# Shaping a nanobody against a Pseudomonas peptidase

The target is a peptidase from Pseudomonas: MPLTKPNQQLRRDLKAIASNVERSCVDLVKFAEKLSDADAIALMGLVGTLYEEADRLVGYADEIKVGRITRSKPE

The starting nanobody, numbered sequentially along its chain, is: QVQLQESGGGLVQAGGSLRLSCKASGIQNNLYGLTWYRQAPGKERELVALIFNSGRKLTVDSVKGRFTISRDNVQNTVYLEMNNLKPEDTAVYYCNAVDWDEEEEYWGQGTQVTVSS

Computed backbone of the complex, before any changes:
Amino acid sequence: MPLTKPNQQLRRDLKAIASNVERSCVDLVKFAEKLSDADAIALMGLVGTLYEEADRLVGYADEIKVGRITRSKPE
Amino acid sequence: QVQLQESGGGLVQAGGSLRLSCKASGIQNNLYGLTWYRQAPGKERELVALIFNSGRKLTVDSVKGRFTISRDNVQNTVYLEMNNLKPEDTAVYYCNAVDWDEEEEYWGQGTQVTVSS
């Protein structure tokens, strides 16, 4: 069944947000080399958490694509 | 279009050793921040170790002295030598790298490490 326009838009938005998070992580990895050992370890740990959040957003977008999550109209 | 592929996981008894490999293939620009993460069921993904292009190596305290990261630039492979393995090391281990010029990140599919008591 094809997606309704609100669900198509939500899927695109979730993927775009995930992509933006991943791109920000690339920048953070570049900065980590300039940090002390403790700060670099802390930053790279946070980067790992952010990658996990981006994966969750992509997973939600996939669930919309297959119909397991749907946006109901209130607007 | 870099591809990362992990290998070397498996089942091992506590106190045992494994060596994980992460081979980078495809067009390689300026890969940066070669990193091992791990994720156990029901837990968040956590940093294990990383090696920068300068050769600087970092490991988290929970594995310091037991795990060693290294890189073979000729074979484009990153290794994680894991010694004195403990049941709490059980997880899927993921290799990650960042392409400096293309602003892209790459992940392997993961390799399972299971440490039985």
């Amino acid at each position: 069944m094809p997606l309704t326009k609100p669900n198509q838009q939500l899927r695109r938005d979730l993927k775009a947000i995930a992509s933006n998070v991943e791109r920000s992580c690339v920048d953070l990895v570049k900065f980590a080399e300039k940090l002390s050992d403790a700060d670099a370890i802390a930053l790279m740990g946070l980067v790992g958490t952010l990658y996990e959040e981006a994966d969750r957003l992509v997973g939600y977008a996939d669930e919309i694509k297959v119909g397991r999550i749907t946006r109901s109209k209130p607007e | 279009q870099v591809q990362l592929q992990e290998s070397g996981g498996g089942l091992v008894q506590a106190g045992g050793s494994l060596r994980l490999s992460c081979k980078a293939s495809g067009i390689q620009n300026n890969l940066y921040g070669l990193t091992w993460y791990r994720q156990a069921p029901g837990k968040e993904r956590e940093l294990v170790a990383l090696i920068f292009n300068s050769g600087r190596k970092l490991t988290v305290d929970s594995v310091k002295g037991r795990f060693t990261i290294s890189r073979d630039n000729v074979q484009n492979t990153v290794y994680l030598e894991m010694n004195n393995l403990k049941p709490e090391d059980t997880a899927v281990y993921y290799c990650n790298a960042v392409d400096w010029d293309e602003e892209e990140e790459y992940w392997g599919q993961g390799t399972q490490v299971t440490v039985s008591s």

All structures and binding effects here are predicted by computer, not measured in a laboratory.

## CDR3 and the neighbouring loops

What happens if the binder takes Y to K at position 32, T to D at 35 and E to D at 105? The predicted loss is large. Binder Y32 had touched target V29 and hydrogen-bonded to E33, but the variant cannot be placed reliably, so the cause stays open.

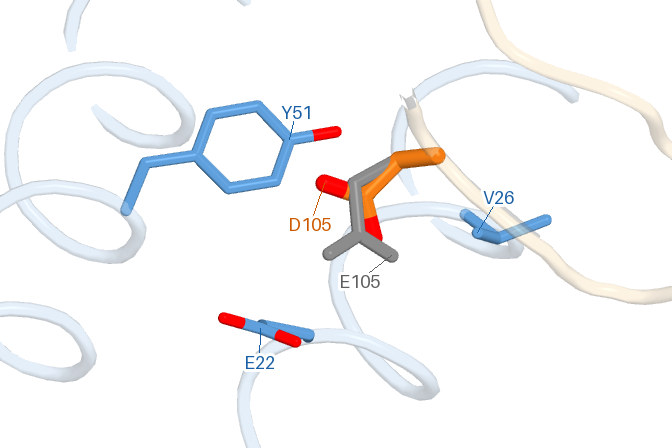
E to D at position 105 near target E22, V26 and Y51, with the old side chain gray, the new orange and target residues blue. Dashes in these pictures mark polar contacts in a single prediction; the text goes by what most predictions agree on, which may be fewer bonds.

How about L to A at position 58 with E to K at 104? Predicted binding is essentially unchanged, so the starting design stays. Alanine still touches target D37 and I41, and lysine forms a salt bridge with target E22, perhaps offset by contacts lost at binder Y32 and Y37.

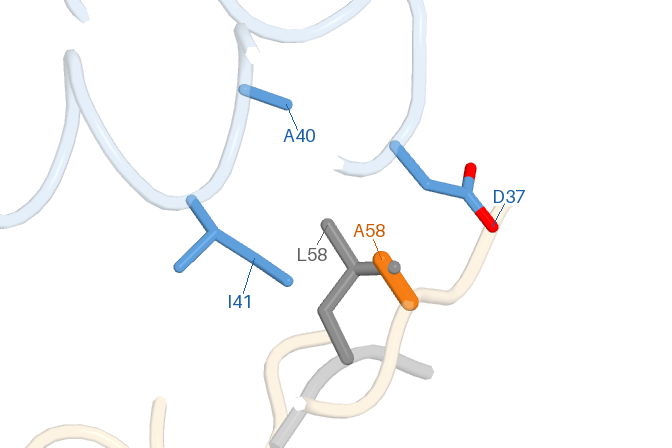
L to A at position 58, beside target D37, A40 and I41.

What follows from E to R at position 102 and E to S at 105? The pair is predicted to improve binding and becomes the running best. Serine keeps the contact with target Y51 while removing a negative charge beside target E22, plausibly easing repulsion. The arginine has no lasting partner, though its contribution cannot be excluded.

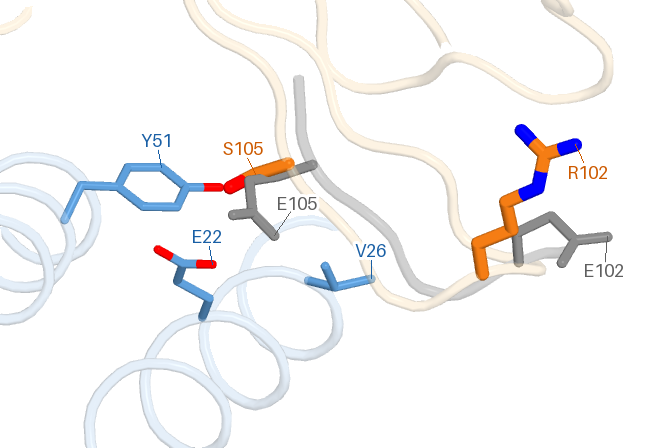
E to S at position 105 and E to R at 102, with target E22, V26 and Y51.

## CDR2 and the target's acidic turn

Where do S to T at position 54, R to S at 56 and S to V at 105 lead? To a predicted loss. Binder R56 had formed a salt bridge with target D37 and hydrogen bonds to the backbone of E33 and L35, a reach serine lacks. Position 54 also loses its hydrogen bond to target E33.

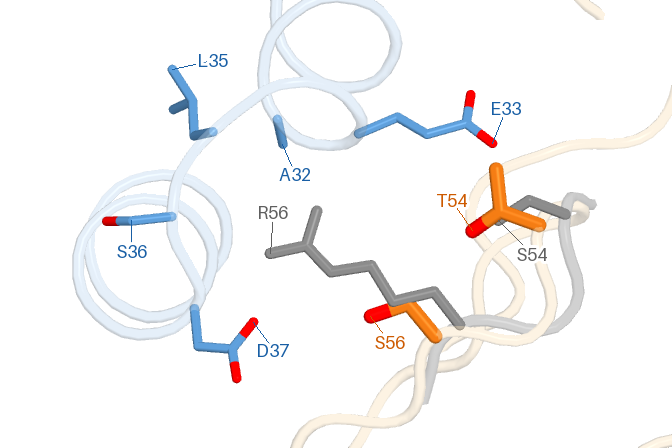
R to S at position 56 and S to T at 54, near target E33, L35 and D37.

What of F to N at position 52, R to V at 56 and V to I at 98? They are predicted to impair binding greatly, and no dependable complex emerges. Removing both the arginine and the ring that lay against target A32 and E33 may leave CDR2 unanchored.

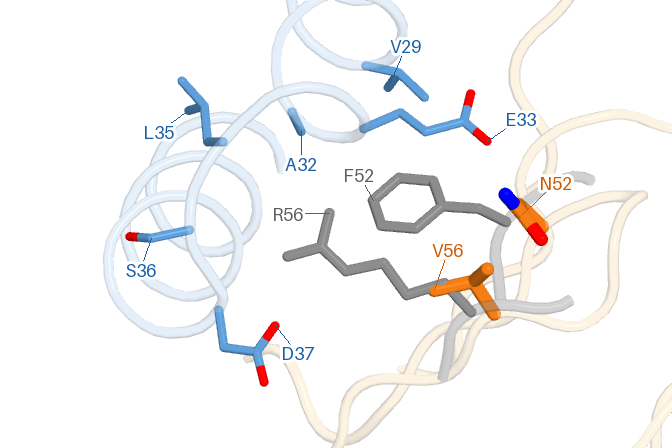
R to V at position 56 and F to N at 52, overlaid on the earlier pose near target A32, E33 and D37.

And R to P at position 56, W to D at 100 and S to N at 105? The predicted effect is strongly negative. The new placement is uncertain, but proline cannot supply arginine's bonds, and aspartate lacks the broad surface tryptophan had laid on target V26 and K30.

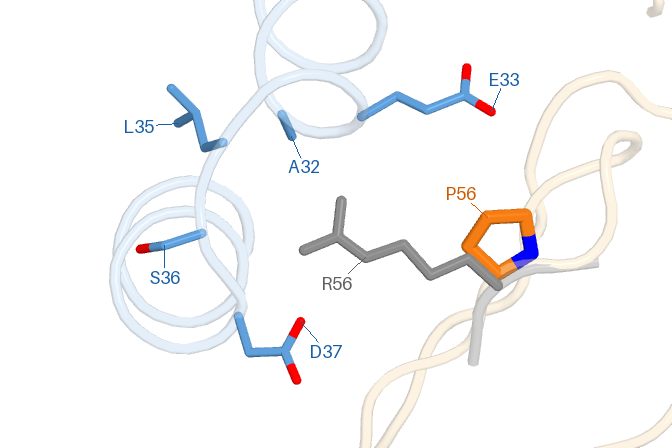
R to P at position 56, overlaid on the earlier pose near target E33, L35 and D37.

## Around target I41 and M44

How does the binder respond to G to V at position 33, N to P at 53 and L to A at 58? It is predicted to bind better, and all three changes carry forward. The pose shifts: binder V33 and V98 now meet target M44, and binder L50 reaches target I41. This hydrophobic packing may explain the gain. Alanine keeps leucine's partners, while proline makes no lasting contact.

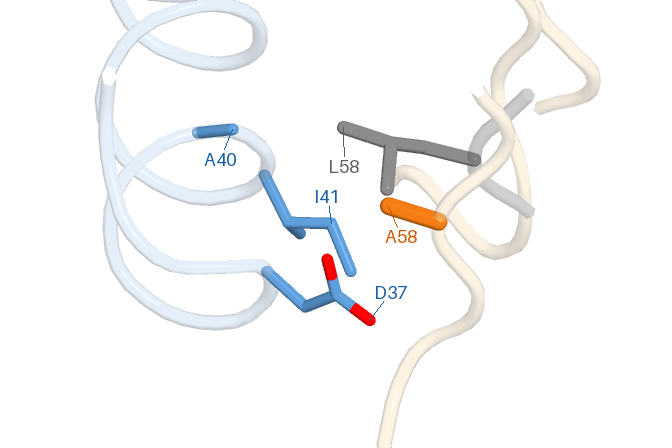
L to A at position 58, with target D37, A40 and I41.

What comes of F to V at position 52 and A to V at 58? The predicted effect is negative. In the running best, binder F52 spans target A32, E33, A40 and M44. The smaller valine no longer reaches A40 or M44, which may matter, although the pose also moves. Position 58 keeps its partners.

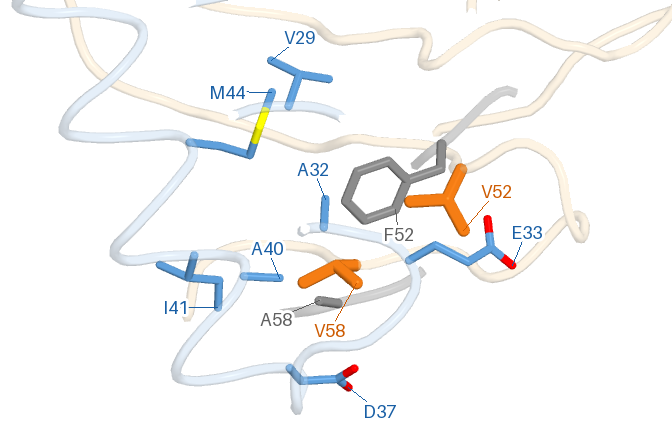
F to V at position 52 and A to V at 58, among target A32, E33, I41 and M44.

How do V to P at position 33 and F to R at 52 fare? They are predicted to impair binding. Arginine gains a salt bridge to target D37 and hydrogen bonds to the target backbone, yet both changed positions lose target M44 as the binder shifts. The polar bonds apparently fail to repay the lost contacts.

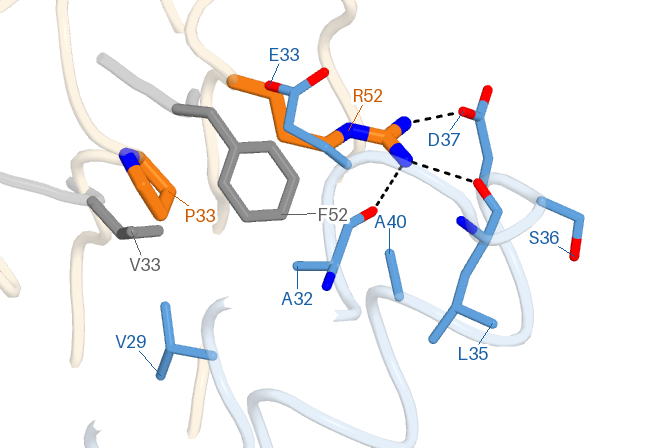
F to R at position 52 and V to P at 33, near target V29, A32, L35 and D37.

## The binder's loops along the target helices

What if a trial combines N to L at position 29, W to L at 100 and E to K at 104? There is a predicted loss. Lysine pairs with target E22, but leucine at 100 gives up tryptophan's contacts with target K30 and E33, and binder D101 loses its salt bridge to K30. Position 29 stays off the interface.

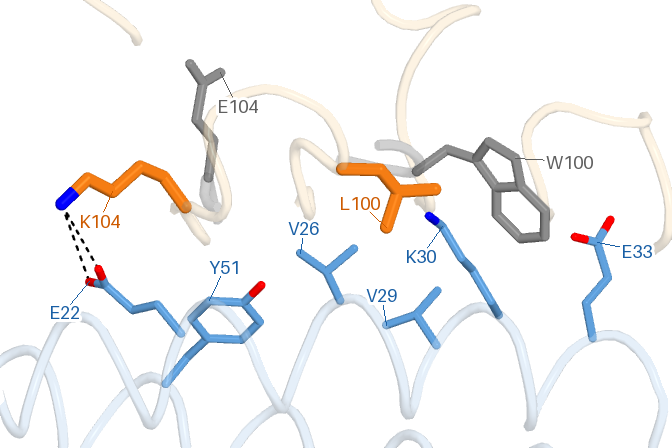
W to L at position 100 and E to K at 104, along target E22, V26, V29 and K30.

What about F to Y at position 52, K to R at 57 and R to G at 102? This variant is predicted to bind worse. Tyrosine hydrogen-bonds to the backbone of target V29 and E33, and glycine bonds to target Y51, while position 57 stays peripheral. Against that, packing on target M44 thins and binder W100 loses contacts. The mixed picture singles out no cause.

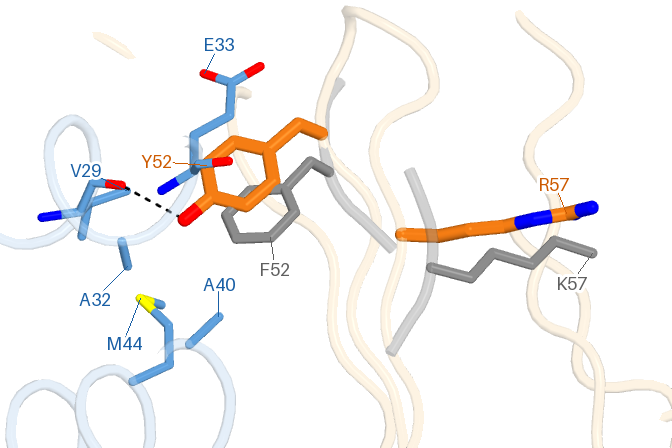
F to Y at position 52 and K to R at 57, with target V29, E33 and M44.

Which way do R to S at position 56 and K to H at 57 move things? Toward a large predicted loss. Position 57 only grazes target D37 before and after, so the likelier cause is the removal of arginine's salt bridge and its bonds to the target backbone.

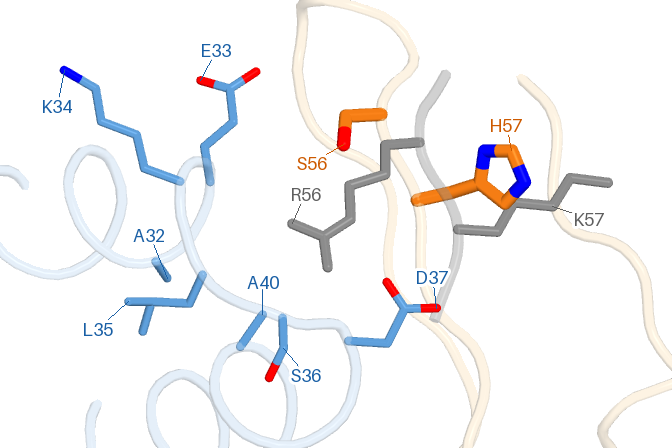
R to S at position 56 and K to H at 57, beside target E33, L35 and D37.

What results from L to E at position 50, T to E at 59 and S to D at 105? The design is predicted to bind far worse, with no trustworthy placement. Binder L50 had rested on target I41 and M44, where burying a charge is probably costly. The acidic target surface may also repel the added carboxylates.

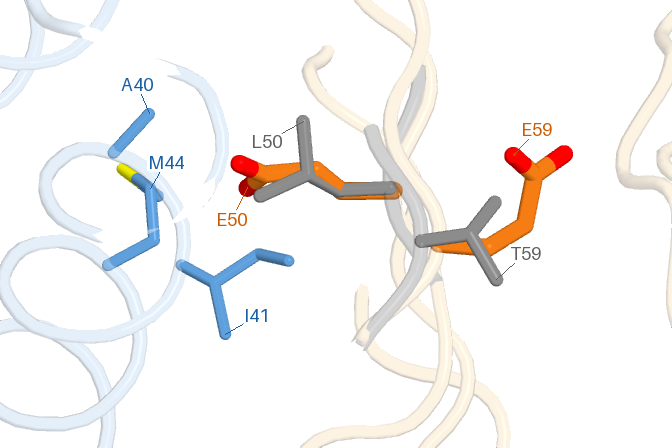
L to E at position 50 and T to E at 59, overlaid on the earlier pose by target A40, I41 and M44.

And F to Y at position 52, R to D at 56 and S to Q at 105? The predicted loss is large, and the binder sits differently. Aspartate puts a negative charge near target E33, where arginine had been complementary. Tyrosine now bonds to target E22, and position 105 leaves target Y51.

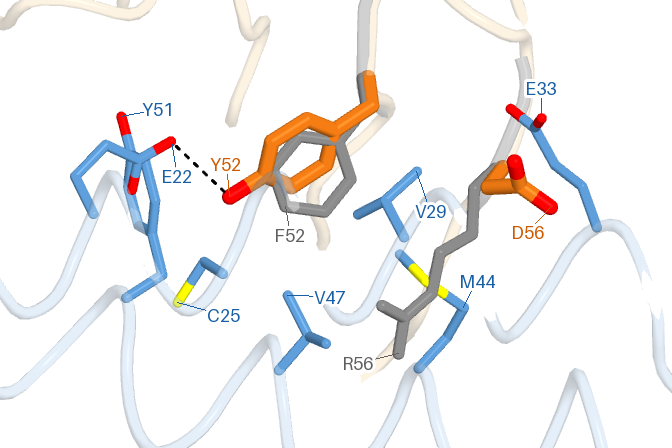
F to Y at position 52 and R to D at 56, with the old binder overlaid on the new pose near target E22, V29, E33 and M44.

What does F to Y at position 52 do alongside W to L at 100 and E to K at 104? The combination brings a predicted gain and becomes the running best. Tyrosine's hydroxyl allows hydrogen bonds to the backbone of target V29 and E33, and lysine pairs with target E22, while leucine makes little contact. Since the latter two changes appeared in a losing trial without tyrosine, it probably matters here, though its own earlier losses suggest that context counts.

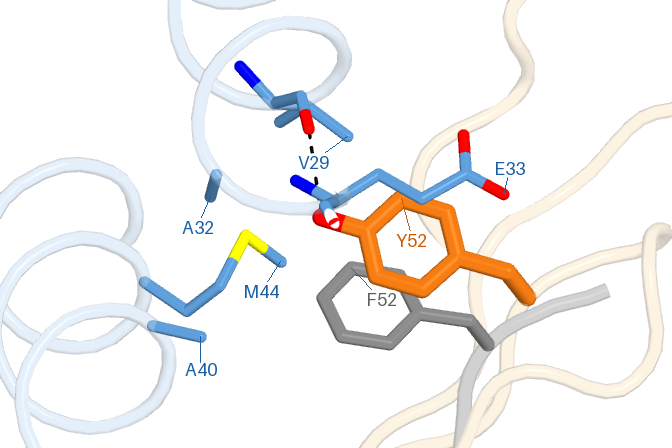
F to Y at position 52, among target V29, A32, E33 and M44.

How about Y to F at position 52, K to T at 57 and S to A at 105? The predicted effect is negative. Contacts at 57 and 105 hold steady, whereas phenylalanine loses the bonds to the target backbone, which again points to the hydroxyl.

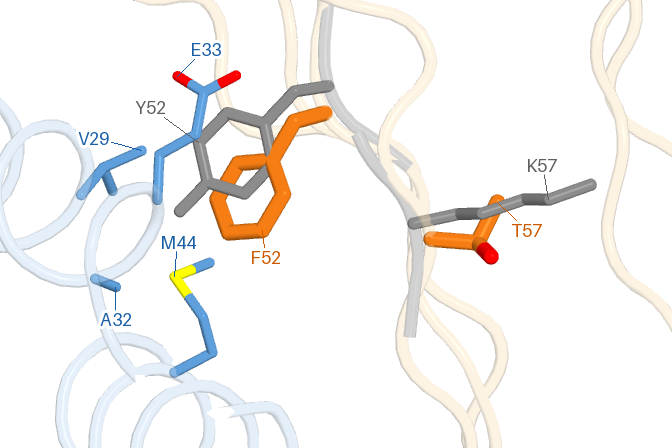
Y to F at position 52 and K to T at 57, with target V29, A32 and E33.

What happens with T to L at position 35, R to Q at 56 and L to F at 100? Predicted binding is greatly impaired. Phenylalanine gains packing against target V26, V29 and K30, and position 35 remains marginal. Neutral glutamine, however, keeps none of arginine's polar bonds, which probably outweighs the added packing.

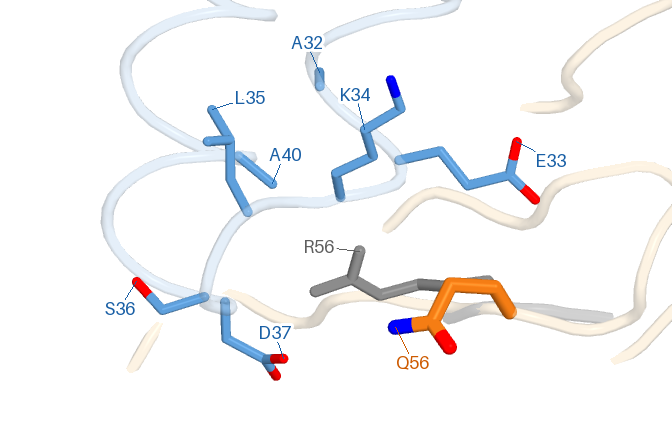
R to Q at position 56, beside target E33, L35 and D37.

Where do L to Y at position 50 and A to G at 58 take the design? It is predicted to bind worse. Tyrosine still meets target I41 and M44, but glycine drops alanine's contacts with target D37 and I41, and binder R45 loses its salt bridge to target E52. Either change could be responsible.

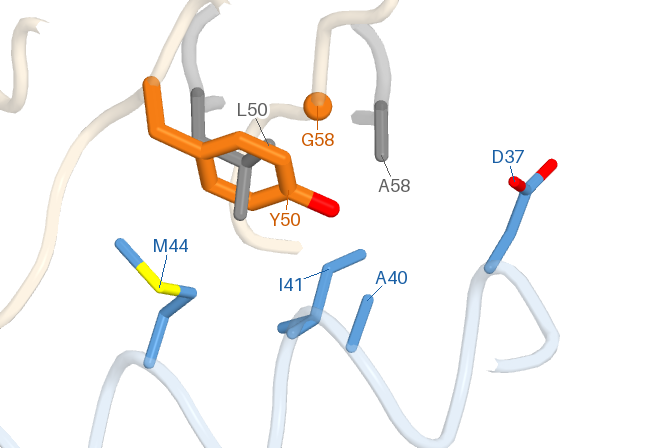
L to Y at position 50 and A to G at 58, near target D37, I41 and M44.

## The interface as a whole

The overall best design, predicted to bind far better than the start, is: QVQLQESGGGLVQAGGSLRLSCKASGIQNNLYVLTWYRQAPGKERELVALIYPSGRKATVDSVKGRFTISRDNVQNTVYLEMNNLKPEDTAVYYCNAVDLDREKSYWGQGTQVTVSS

Its new residues are V33, Y52, P53, A58, L100, R102, K104 and S105.

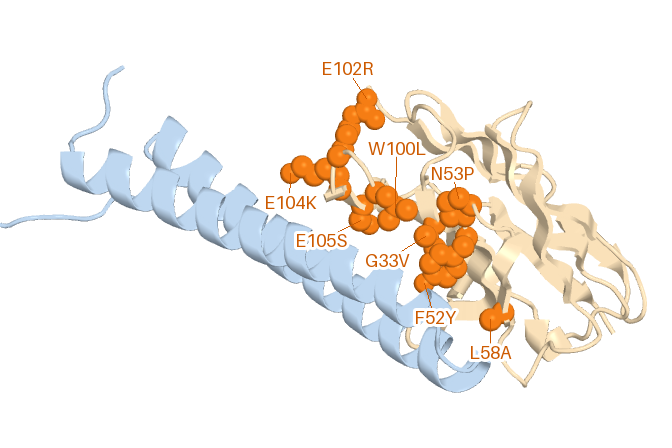
The final complex, with the target pale blue, the binder pale orange and side chains that differ from the start as orange spheres.

What does this target want? Every trial combines changes, so individual roles are inferred. The predictions most consistently favor arginine at binder position 56, bridging to target D37 and bonding to the backbone of E33 and L35. Every variant lacking it fares worse. Nearby, they favor an aromatic ring at 52, preferably tyrosine in the final context, with binder S54 hydrogen-bonding to target E33.

They also favor nonpolar side chains over the exposed hydrophobic residues: binder L47 and L50 on target I41 and M44, at least a methyl group at 58, and binder V33 and V98 against target V29. Around these, charges are complementary. Binder K104, R45 and K64 meet target E22, E52 and D37 respectively, and binder E103 meets target R23, while a small, neutral serine at 105 rests on target Y51.

The predictions disfavor acidic residues at binder positions 50, 56 and 105, removing the ring at 52, and trading arginine's bonds for extra packing elsewhere.